Side-chain preferences of a nanobody designed against a deazaflavin-dependent oxidoreductase

The target, a nitroreductase family deazaflavin-dependent oxidoreductase from a Chloroflexota bacterium, has the sequence: MPIPDVVPFYGSVKDQLIAEIREFGHAVTGIYVGRQALVLTTTGARSGEPRVSPLAYSMDDGRYVVTASRGGSPRHPSWYLNLVANPIVTIEVDGQAIRARAIVAAGRERERLWNQHIALHPGIGAYRDMTSREIPVVVLEPIR

The starting binder, a nanobody of 112 residues, has the sequence: EVQLVESGGGLVQAGGSLRLSCVASGIPLRFRPLAWYRQPPGNERDWVATIDATRTNYADSVKGRFTVSRDNAKNTLYLQMNSLEPEDTATYYCWDFDLDIWGQGTLVTVSS

Backbone model:
């Protein structure tokens, strides 16, 4: 992956990742270099304010799959709670903004999607052992 | 409370080597995505190196000269810096991706 001659820095690493995904379609610095990442925008469940998160993803039959691992934390991330309350979200990936419906996977489908996801992102698999909560697997299905 | 504390900075001659440490308290570092950044005087922070459960990555400007590693027993992230150049002069920070927290930084000055 070529690094552009000039990569502007935006105040925080999270903001830098968001800006890189938006500008280049992928990360060019930091933790997501060489990995599939998207920008997820959810609506705050009580505030109504947008929440923007850079997340690793995997693909399943044209759908985008993310996990609510939060680094193995015992608490779910806010974006997960938001999409449970308001399942219409926006994802930014490959230079496109896409409306999507969030579907929390369950049962055998959840296990299948989890195994596919951690094959691409093995560090996320390790987080399962760091928390007693079951890490949600969320399907982001484009709305056409 | 989770804290990251960098150390090992100092004055070094061009061509020299230095090893930086980032000691974590309050959370085990094992498997965590971690990074080194640096802020040259009067400039923005630049990404230096990343380590996660399976890989390391480096900015082109340091590739081949710097090595990131971790010691889980000591809960410490390292940056080995070799063949130092004056352009490597900066305050170096360690950073935890999941928590979005920084250490306080350690100054490295490389003299010509």
């Amino acid at each position: 992956m070529p690094i552009p001659d000039v990569v502007p820095f935006y105040g925080s690493v999270k903001d830098q990742l968001i800006a890189e995904i938006r500008e280049f379609g992928h990360a060019v610095t930091g933790i997501y270099v060489g990995r599939q990442a998207l920008v997820l925008t959810t609506t705050g469940a009580r505030s109504g304010e947008p929440r923007v998160s850079p997340l690793a993803y995997s693909m399943d039959d044209g759908r985008y799959v993310v996990t609510a691992s939060r680094g193995g934390s015992p608490r779910h991330p806010s974006w997960y709670l938001n999409l449970v309350a308001n399942p219409i979200v926006t994802i930014e990936v490959d230079g496109q903004a896409i409306r999507a419906r969030a579907i929390v996977a369950a049962g055998r489908e959840r296990e299948r999607l989890w195994n596919q996801h951690i094959a691409l992102h093995p560090g996320i698999g390790a987080y399962r052992d760091m928390t007693s909560r079951e890490i949600p697997v969320v399907v982001l299905e484009p709305i056409r | 409370e989770v804290q990251l504390v960098e150390s090992g900075g100092g004055l070094v001659q061009a061509g020299g080597s230095l090893r930086l440490s980032c000691v974590a308290s309050g959370i085990p570092l094992r498997f965590r995505p971690l990074a080194w950044y640096r802020q040259p005087p009067g400039n923005e922070r630049d990404w230096v190196a990343t380590i996660d459960a399976t890989r390391t990555n480096y900015a082109d400007s340091v590739k081949g000269r710097f090595t990131v590693s971790r010691d889980n027993a000591k809960n410490t992230l390292y940056l080995q810096m070799n063949s130092l150049e004056p352009e490597d002069t900066a305050t170096y920070y360690c950073w935890d991706f999941d928590l979005d927290i920084w250490g306080q930084g350690t100054l490295v000055t490389v003299s010509s």

The site on the target comprises a hydrophobic patch around Phe9, Val13 and Leu17, a loop from Val28 to Arg35, a second loop around Gly71, and helical residues from Pro122 to Met130. In the starting design, the binder's framework lies against the patch and the first loop, CDR2 follows that loop to Arg35, and CDR1 and CDR3 reach from it to Gly71 and Tyr127. Numbering is sequential along each chain and follows no antibody scheme.

All structures and effects on binding described here are inferred by computation, and none has been measured. Each trial modifies the incumbent, the best design up to that point, and is judged against it.

Trial 1 changes tryptophan 95 to phenylalanine in CDR3 and is predicted to be highly advantageous. Both rings rest on target Val13, but after the substitution binder Phe97 reaches that valine too. The smaller ring plausibly lets CDR3 settle more closely around the hydrophobic patch. This variant becomes the incumbent.

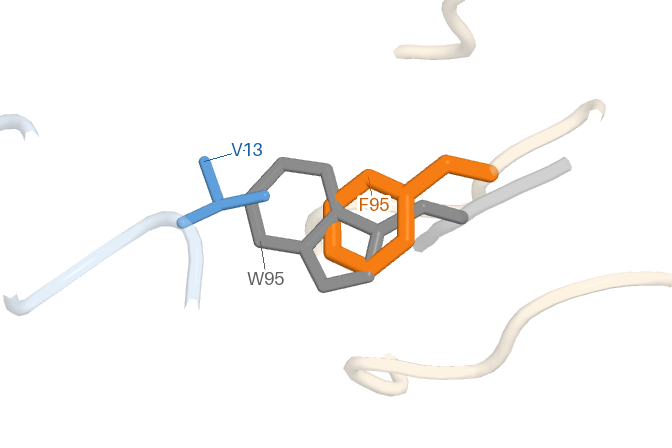
Tryptophan 95 to phenylalanine beside target Val13, with the old side chain in gray, the new one in orange and the target in blue. Throughout, dashed lines are the polar contacts of just the one model drawn; the description keeps to bonds found in a majority of the models.

Trial 2 combines arginine 55 to leucine in CDR2 with phenylalanine 97 to tyrosine in CDR3, a pair predicted to be harmless but of no benefit. Binder Arg55 donates hydrogen bonds to the backbone of target Ile31 and Val33, yet also lies against the like-charged target Arg35. Leucine gives up both the bonds and the charge, and only grazes Arg35. Binder Tyr97 keeps the ring's contacts with target Val13, Gly30 and Ile31 and adds a hydrogen bond to the Ile31 backbone. Gains and losses may cancel, and the incumbent stays.

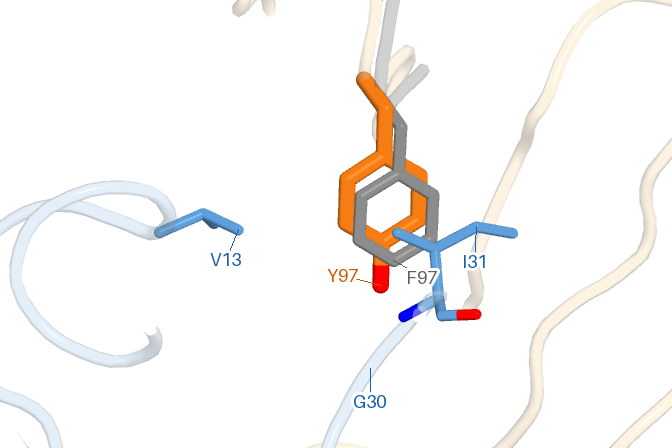
Phenylalanine 97 to tyrosine, with target Val13, Gly30 and Ile31.

In trial 3, phenylalanine 97 to methionine is expected to reduce affinity sharply. The ring sits against target Val13, Gly30 and Ile31, whereas the methionine variant cannot be placed reliably on the target. A flexible, nonpolar chain may support this junction poorly, although there are no new contacts with which to check that idea.

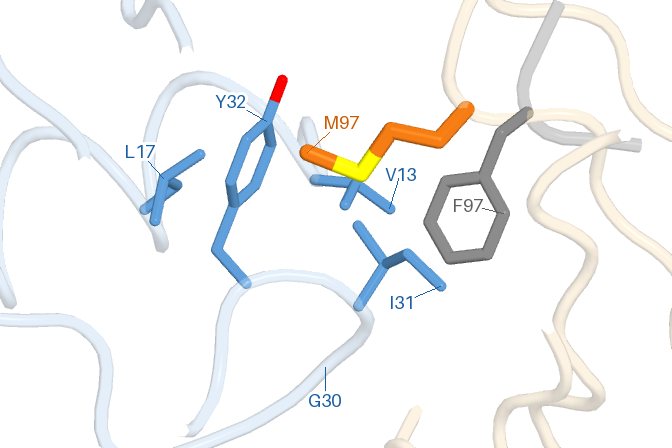
Phenylalanine 97 to methionine among target Val13, Leu17, Gly30, Ile31 and Tyr32.

Trial 4 pairs proline 33 to glycine in CDR1 with asparagine 57 to tyrosine in CDR2, and is predicted to destabilize the complex greatly. Glycine retains little of the proline's contact with target Ile31 and probably loosens CDR1. Tyrosine covers target Val33 and Gly34 but lacks the asparagine's hydrogen bond to the Val33 backbone. Binder Arg55 also loses its backbone bonds, and new contacts, such as binder Ile27 with target Met130, appear not to compensate. Neither substitution can be blamed alone.

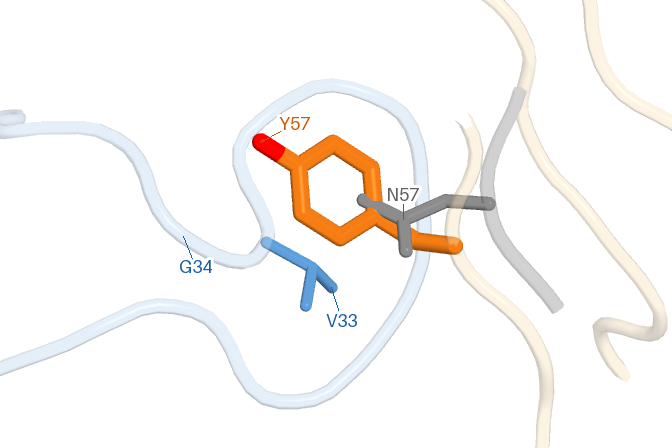
Asparagine 57 to tyrosine, with target Val33 and Gly34.

Arginine 55 to phenylalanine, in trial 5, is predicted to be tolerated, with no clear change. The ring still leans on target Arg35, but the hydrogen bonds to target Ile31 and Val33 disappear, and binder Thr54 leaves target Pro122. As with leucine, relief of charge repulsion may offset the lost bonds. The substitution is not carried forward.

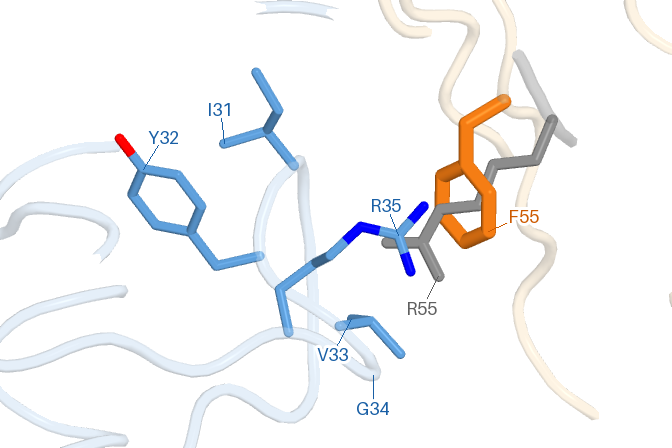
Arginine 55 to phenylalanine along the target loop from Ile31 to Arg35.

Trial 6 changes proline 33 to isoleucine, which is predicted to be very damaging. Isoleucine still meets target Ile31, but binder Thr50 parts from target Gly30, binder Trp102 parts from target Phe9, and binder Arg55 loses its bond to Ile31. Hydrophobic contact alone thus seems insufficient, and the compact shape or backbone restraint of proline may be what matters.

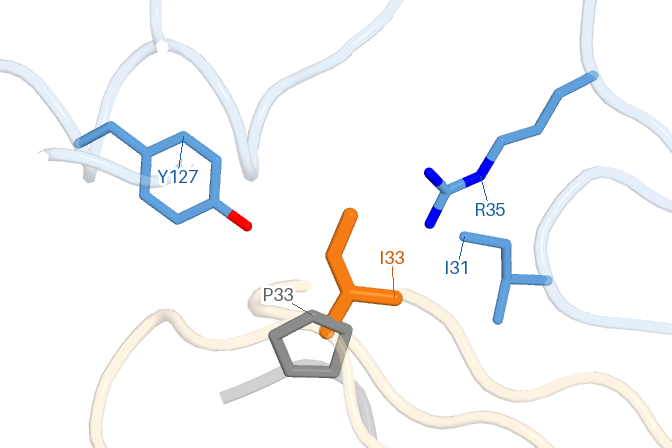
Proline 33 to isoleucine, with target Ile31, Arg35 and Tyr127.

In trial 7, threonine 50 to phenylalanine in CDR2 is expected to reduce affinity. Both residues contact target Gly30 and Ile31. Elsewhere, binder Arg32 gains a hydrogen bond to the backbone of target Gly71, while binder Trp102 loses target Phe9. These contacts give no clear explanation, though a large ring may fit poorly so near the target's main chain.

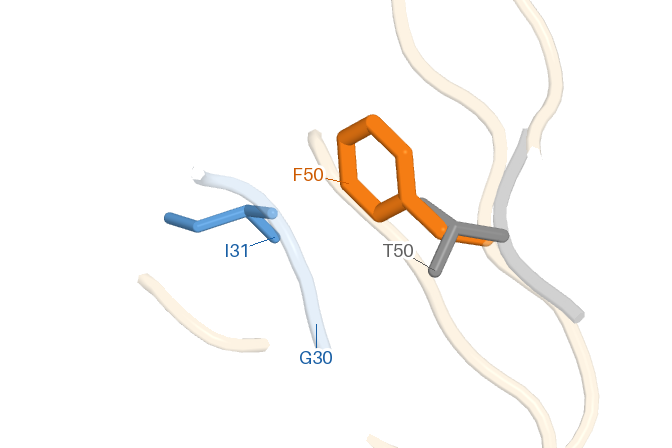
Threonine 50 to phenylalanine beside target Gly30 and Ile31.

Trial 8 makes adjacent CDR2 substitutions, aspartate 52 to tyrosine and alanine 53 to isoleucine, and is predicted to be very harmful. In the incumbent, these residues only brush target Arg35 and Gly123, respectively. Tyrosine now lies against both and bonds to the Gly123 backbone, while isoleucine meets target Pro122 and Gly123. However, binder Thr54 loses Pro122 and binder Arg55 loses its backbone bonds. The added bulk may displace its neighbors, and removing a negative charge near Arg35 may add to the cost.

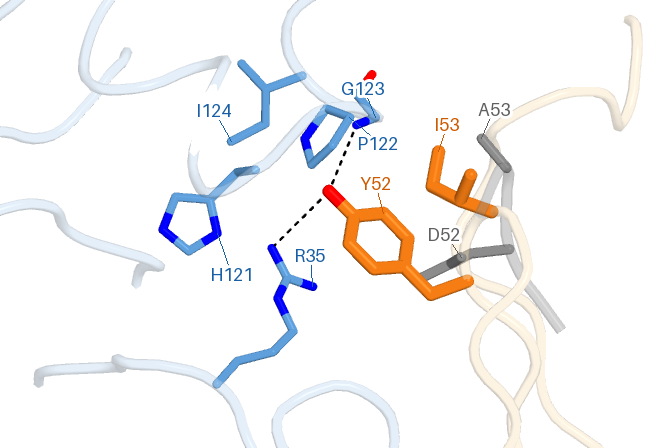
Aspartate 52 to tyrosine and alanine 53 to isoleucine, with target Arg35 and His121 to Ile124.

Threonine 50 to methionine, in trial 9, is predicted to destabilize the complex. Methionine keeps target Ile31 but loses Gly30. In the binder's framework, Trp47 leaves target Val33 as Tyr37 gains target Phe9. Together with the phenylalanine result, this suggests that a longer side chain is unwelcome here even when it is flexible.

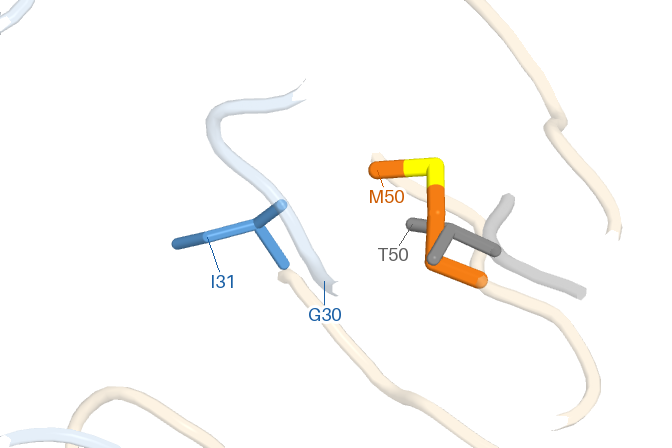
Threonine 50 to methionine beside target Gly30 and Ile31.

Trial 10 changes threonine 50 to proline and is predicted to be severely damaging. The threonine's contacts with target Gly30 and Ile31 give way to a complex with no dependable arrangement. Although small, proline lacks both a hydroxyl and a backbone amide hydrogen, and it may distort the strand leading into the CDR2 loop.

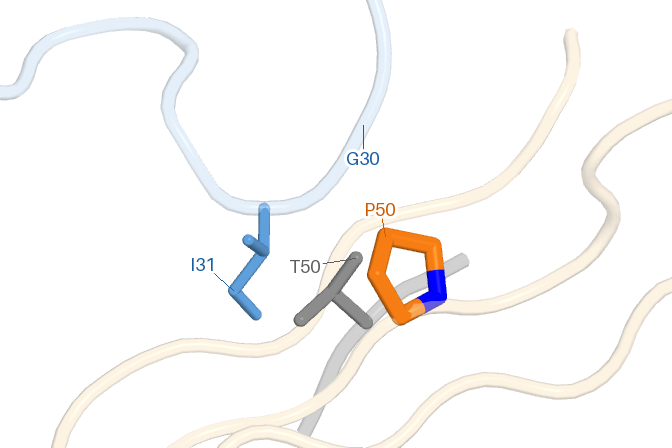
Threonine 50 to proline beside target Gly30 and Ile31.

In trial 11, aspartate 98 to histidine in CDR3 is expected to leave affinity essentially unchanged. Histidine reproduces the aspartate's contacts with target Gly71 and Tyr127, including the hydrogen bond to the tyrosine. Hydrogen bonding therefore seems to matter more here than negative charge. The incumbent is retained.

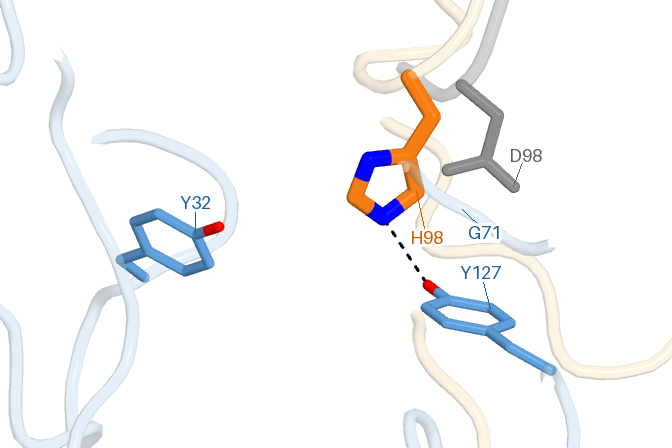
Aspartate 98 to histidine, with target Tyr32, Gly71 and Tyr127.

Trial 12 joins proline 28 to asparagine in CDR1 with phenylalanine 97 to glutamine, and the pair is predicted to be helpful. Binder position 28 has no persistent contact before or after. Glutamine keeps target Val13 and Ile31 and exchanges Gly30 for Tyr32. The binder shifts, so that its Arg32 bonds to the backbone of target Gly71 and lies on target Tyr127, and its Thr50 bonds to the backbone of target Gly30. These gains may outweigh what binder Arg45, Thr54 and Arg55 lose with target Phe9, Pro122 and Ile31, respectively. The effects of the two substitutions cannot be separated, and both enter the incumbent.

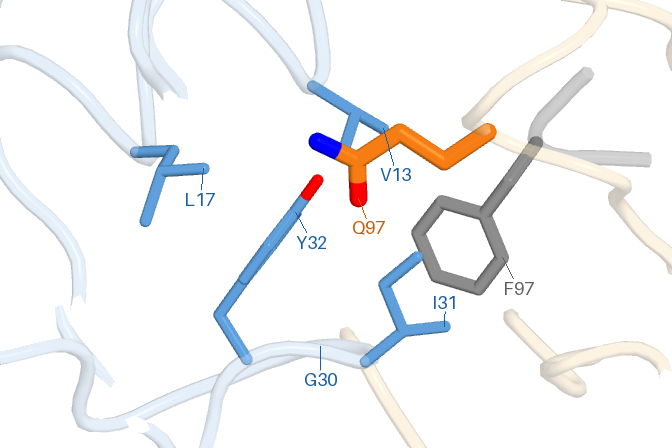
Phenylalanine 97 to glutamine among target Val13, Leu17, Gly30, Ile31 and Tyr32.

Phenylalanine 31 to glutamine in CDR1 and aspartate 98 to glutamate, made together in trial 13, are expected to enhance affinity. The phenylalanine rests on target Ala126, whereas glutamine only skims Ala126 and Gly123. The aspartate bonds to target Tyr32 and Tyr127; glutamate keeps only the Tyr32 bond, stays against Tyr127 and reaches target Gly71. The longer reach may help, as may replacing a ring with little to cover, but the contacts do not settle which. Both substitutions are carried forward.

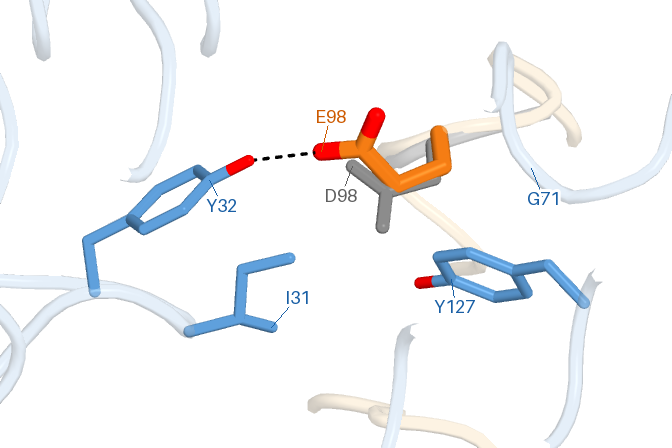
Aspartate 98 to glutamate, with target Ile31, Tyr32, Gly71 and Tyr127.

Trial 14 combines proline 33 to leucine with arginine 55 to glutamate and is predicted to destabilize the complex severely. In the incumbent, the proline nestles among target Ile31, Gly123 and Tyr127, and the arginine bonds to the backbone of target Gly34. The variant has no trustworthy placement. Glutamate should in principle complement target Arg35, so trial 6 makes the loss of proline the likelier cause, though this pair cannot establish it.

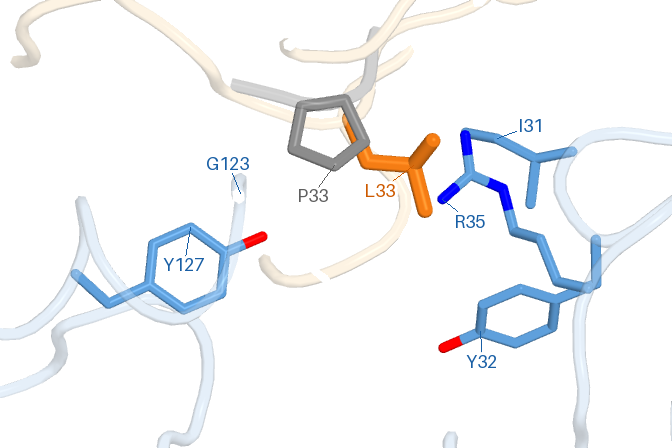
Proline 33 to leucine among target Ile31, Tyr32, Arg35, Gly123 and Tyr127.

In trial 15, leucine 99 to tryptophan in CDR3 is predicted to be harmful. Leucine touches target Gly71, and tryptophan keeps that contact, bonds to the glycine's backbone and extends to target Ser73. Binder Arg32 replaces binder Ile27 against target Met130. The added contacts do not explain the outcome, and they caution against equating more contact with a better design.

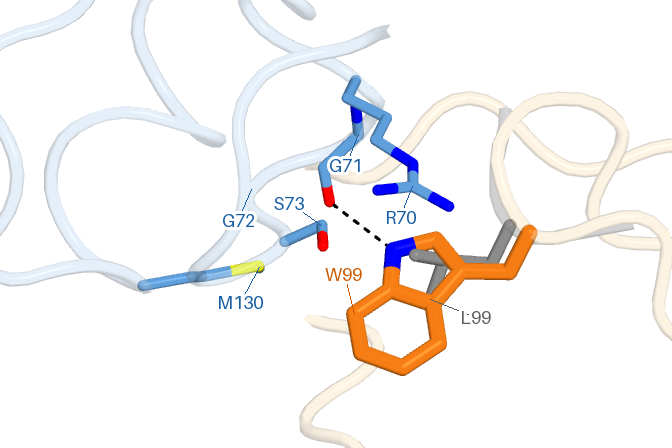
Leucine 99 to tryptophan, with target Arg70 to Ser73 and Met130.

Trial 16 changes arginine 32 to glutamine and proline 33 to tryptophan in CDR1, and is expected to reduce affinity greatly. The original pair spans target Gly71, Tyr127, Gly123 and Ile31, while the variant yields no reliable binding geometry. Tryptophan is probably too large for the proline's niche, and glutamine may fall short of the Gly71 backbone.

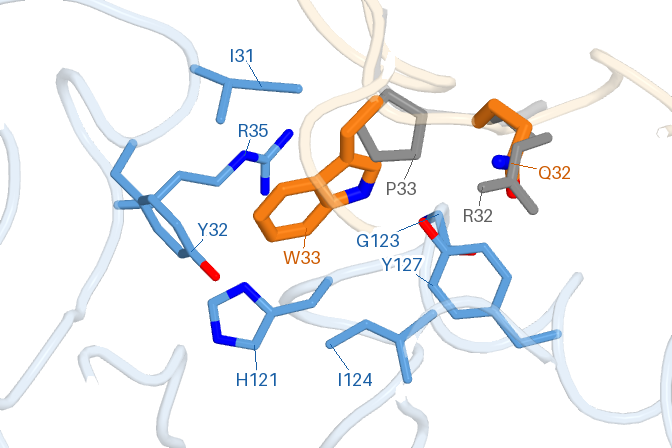
Arginine 32 to glutamine and proline 33 to tryptophan, with target residues including Ile31, Gly123 and Tyr127.

Arginine 32 to glycine with asparagine 57 to tyrosine, in trial 17, is predicted to be highly damaging. Glycine removes the side chain that bonds to target Gly71 and lies on target Tyr127, and tyrosine adds bulk where asparagine meets target Val33. The variant's position is too uncertain to assign new contacts. Either substitution could be responsible, particularly as the same tyrosine features in trial 4.

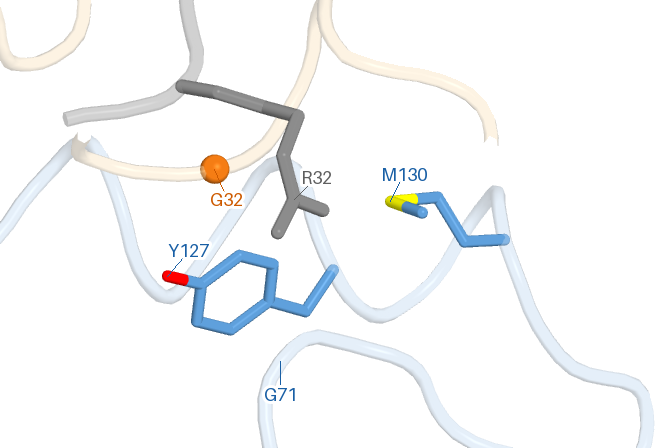
Arginine 32 to glycine, with target Gly71, Tyr127 and Met130.

The best design overall is the incumbent from trial 13. It carries proline 28 to asparagine, phenylalanine 31 to glutamine, tryptophan 95 to phenylalanine, phenylalanine 97 to glutamine and aspartate 98 to glutamate. Together these are predicted to be highly advantageous relative to the start, and the interface is modelled with confidence.

Its sequence is: EVQLVESGGGLVQAGGSLRLSCVASGINLRQRPLAWYRQPPGNERDWVATIDATRTNYADSVKGRFTVSRDNAKNTLYLQMNSLEPEDTATYYCFDQELDIWGQGTLVTVSS

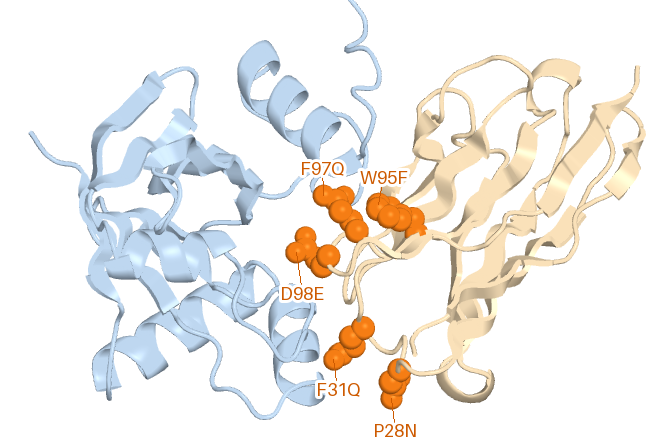
The whole final complex, with the target in pale blue, the binder in pale orange and the side chains that differ from the start as orange spheres.

The predictions favor a binder that covers target Val13 with aromatic side chains, here Tyr37, Phe95 and Trp102, with phenylalanine preferred to tryptophan at position 95. Against the target loop around Gly30 and Ile31, the favored design places Trp47, a short, polar Thr50 and a compact, rigid Pro33. Toward target Gly71 and Tyr127, it presents Arg32, Leu99 and a hydrogen-bonding residue at position 98, where glutamate is favored together with binder Gln31. Binder position 97 bridges target Val13 and Ile31 and accommodates an aromatic ring, but does best as glutamine in combination with binder Asn28. Target Arg35 is met by a salt bridge from binder Asp52 and a hydrogen bond from binder Thr54, while the adjacent position 55 tolerates hydrophobic replacements.

In the binder, the predictions disfavor replacing Pro33, placing bulk or proline at position 50, and introducing methionine at 97 or tryptophan at 99. Enlarging positions 52 and 53, removing Arg32 and placing tyrosine at 57 also appear best avoided, although that evidence comes only from paired substitutions.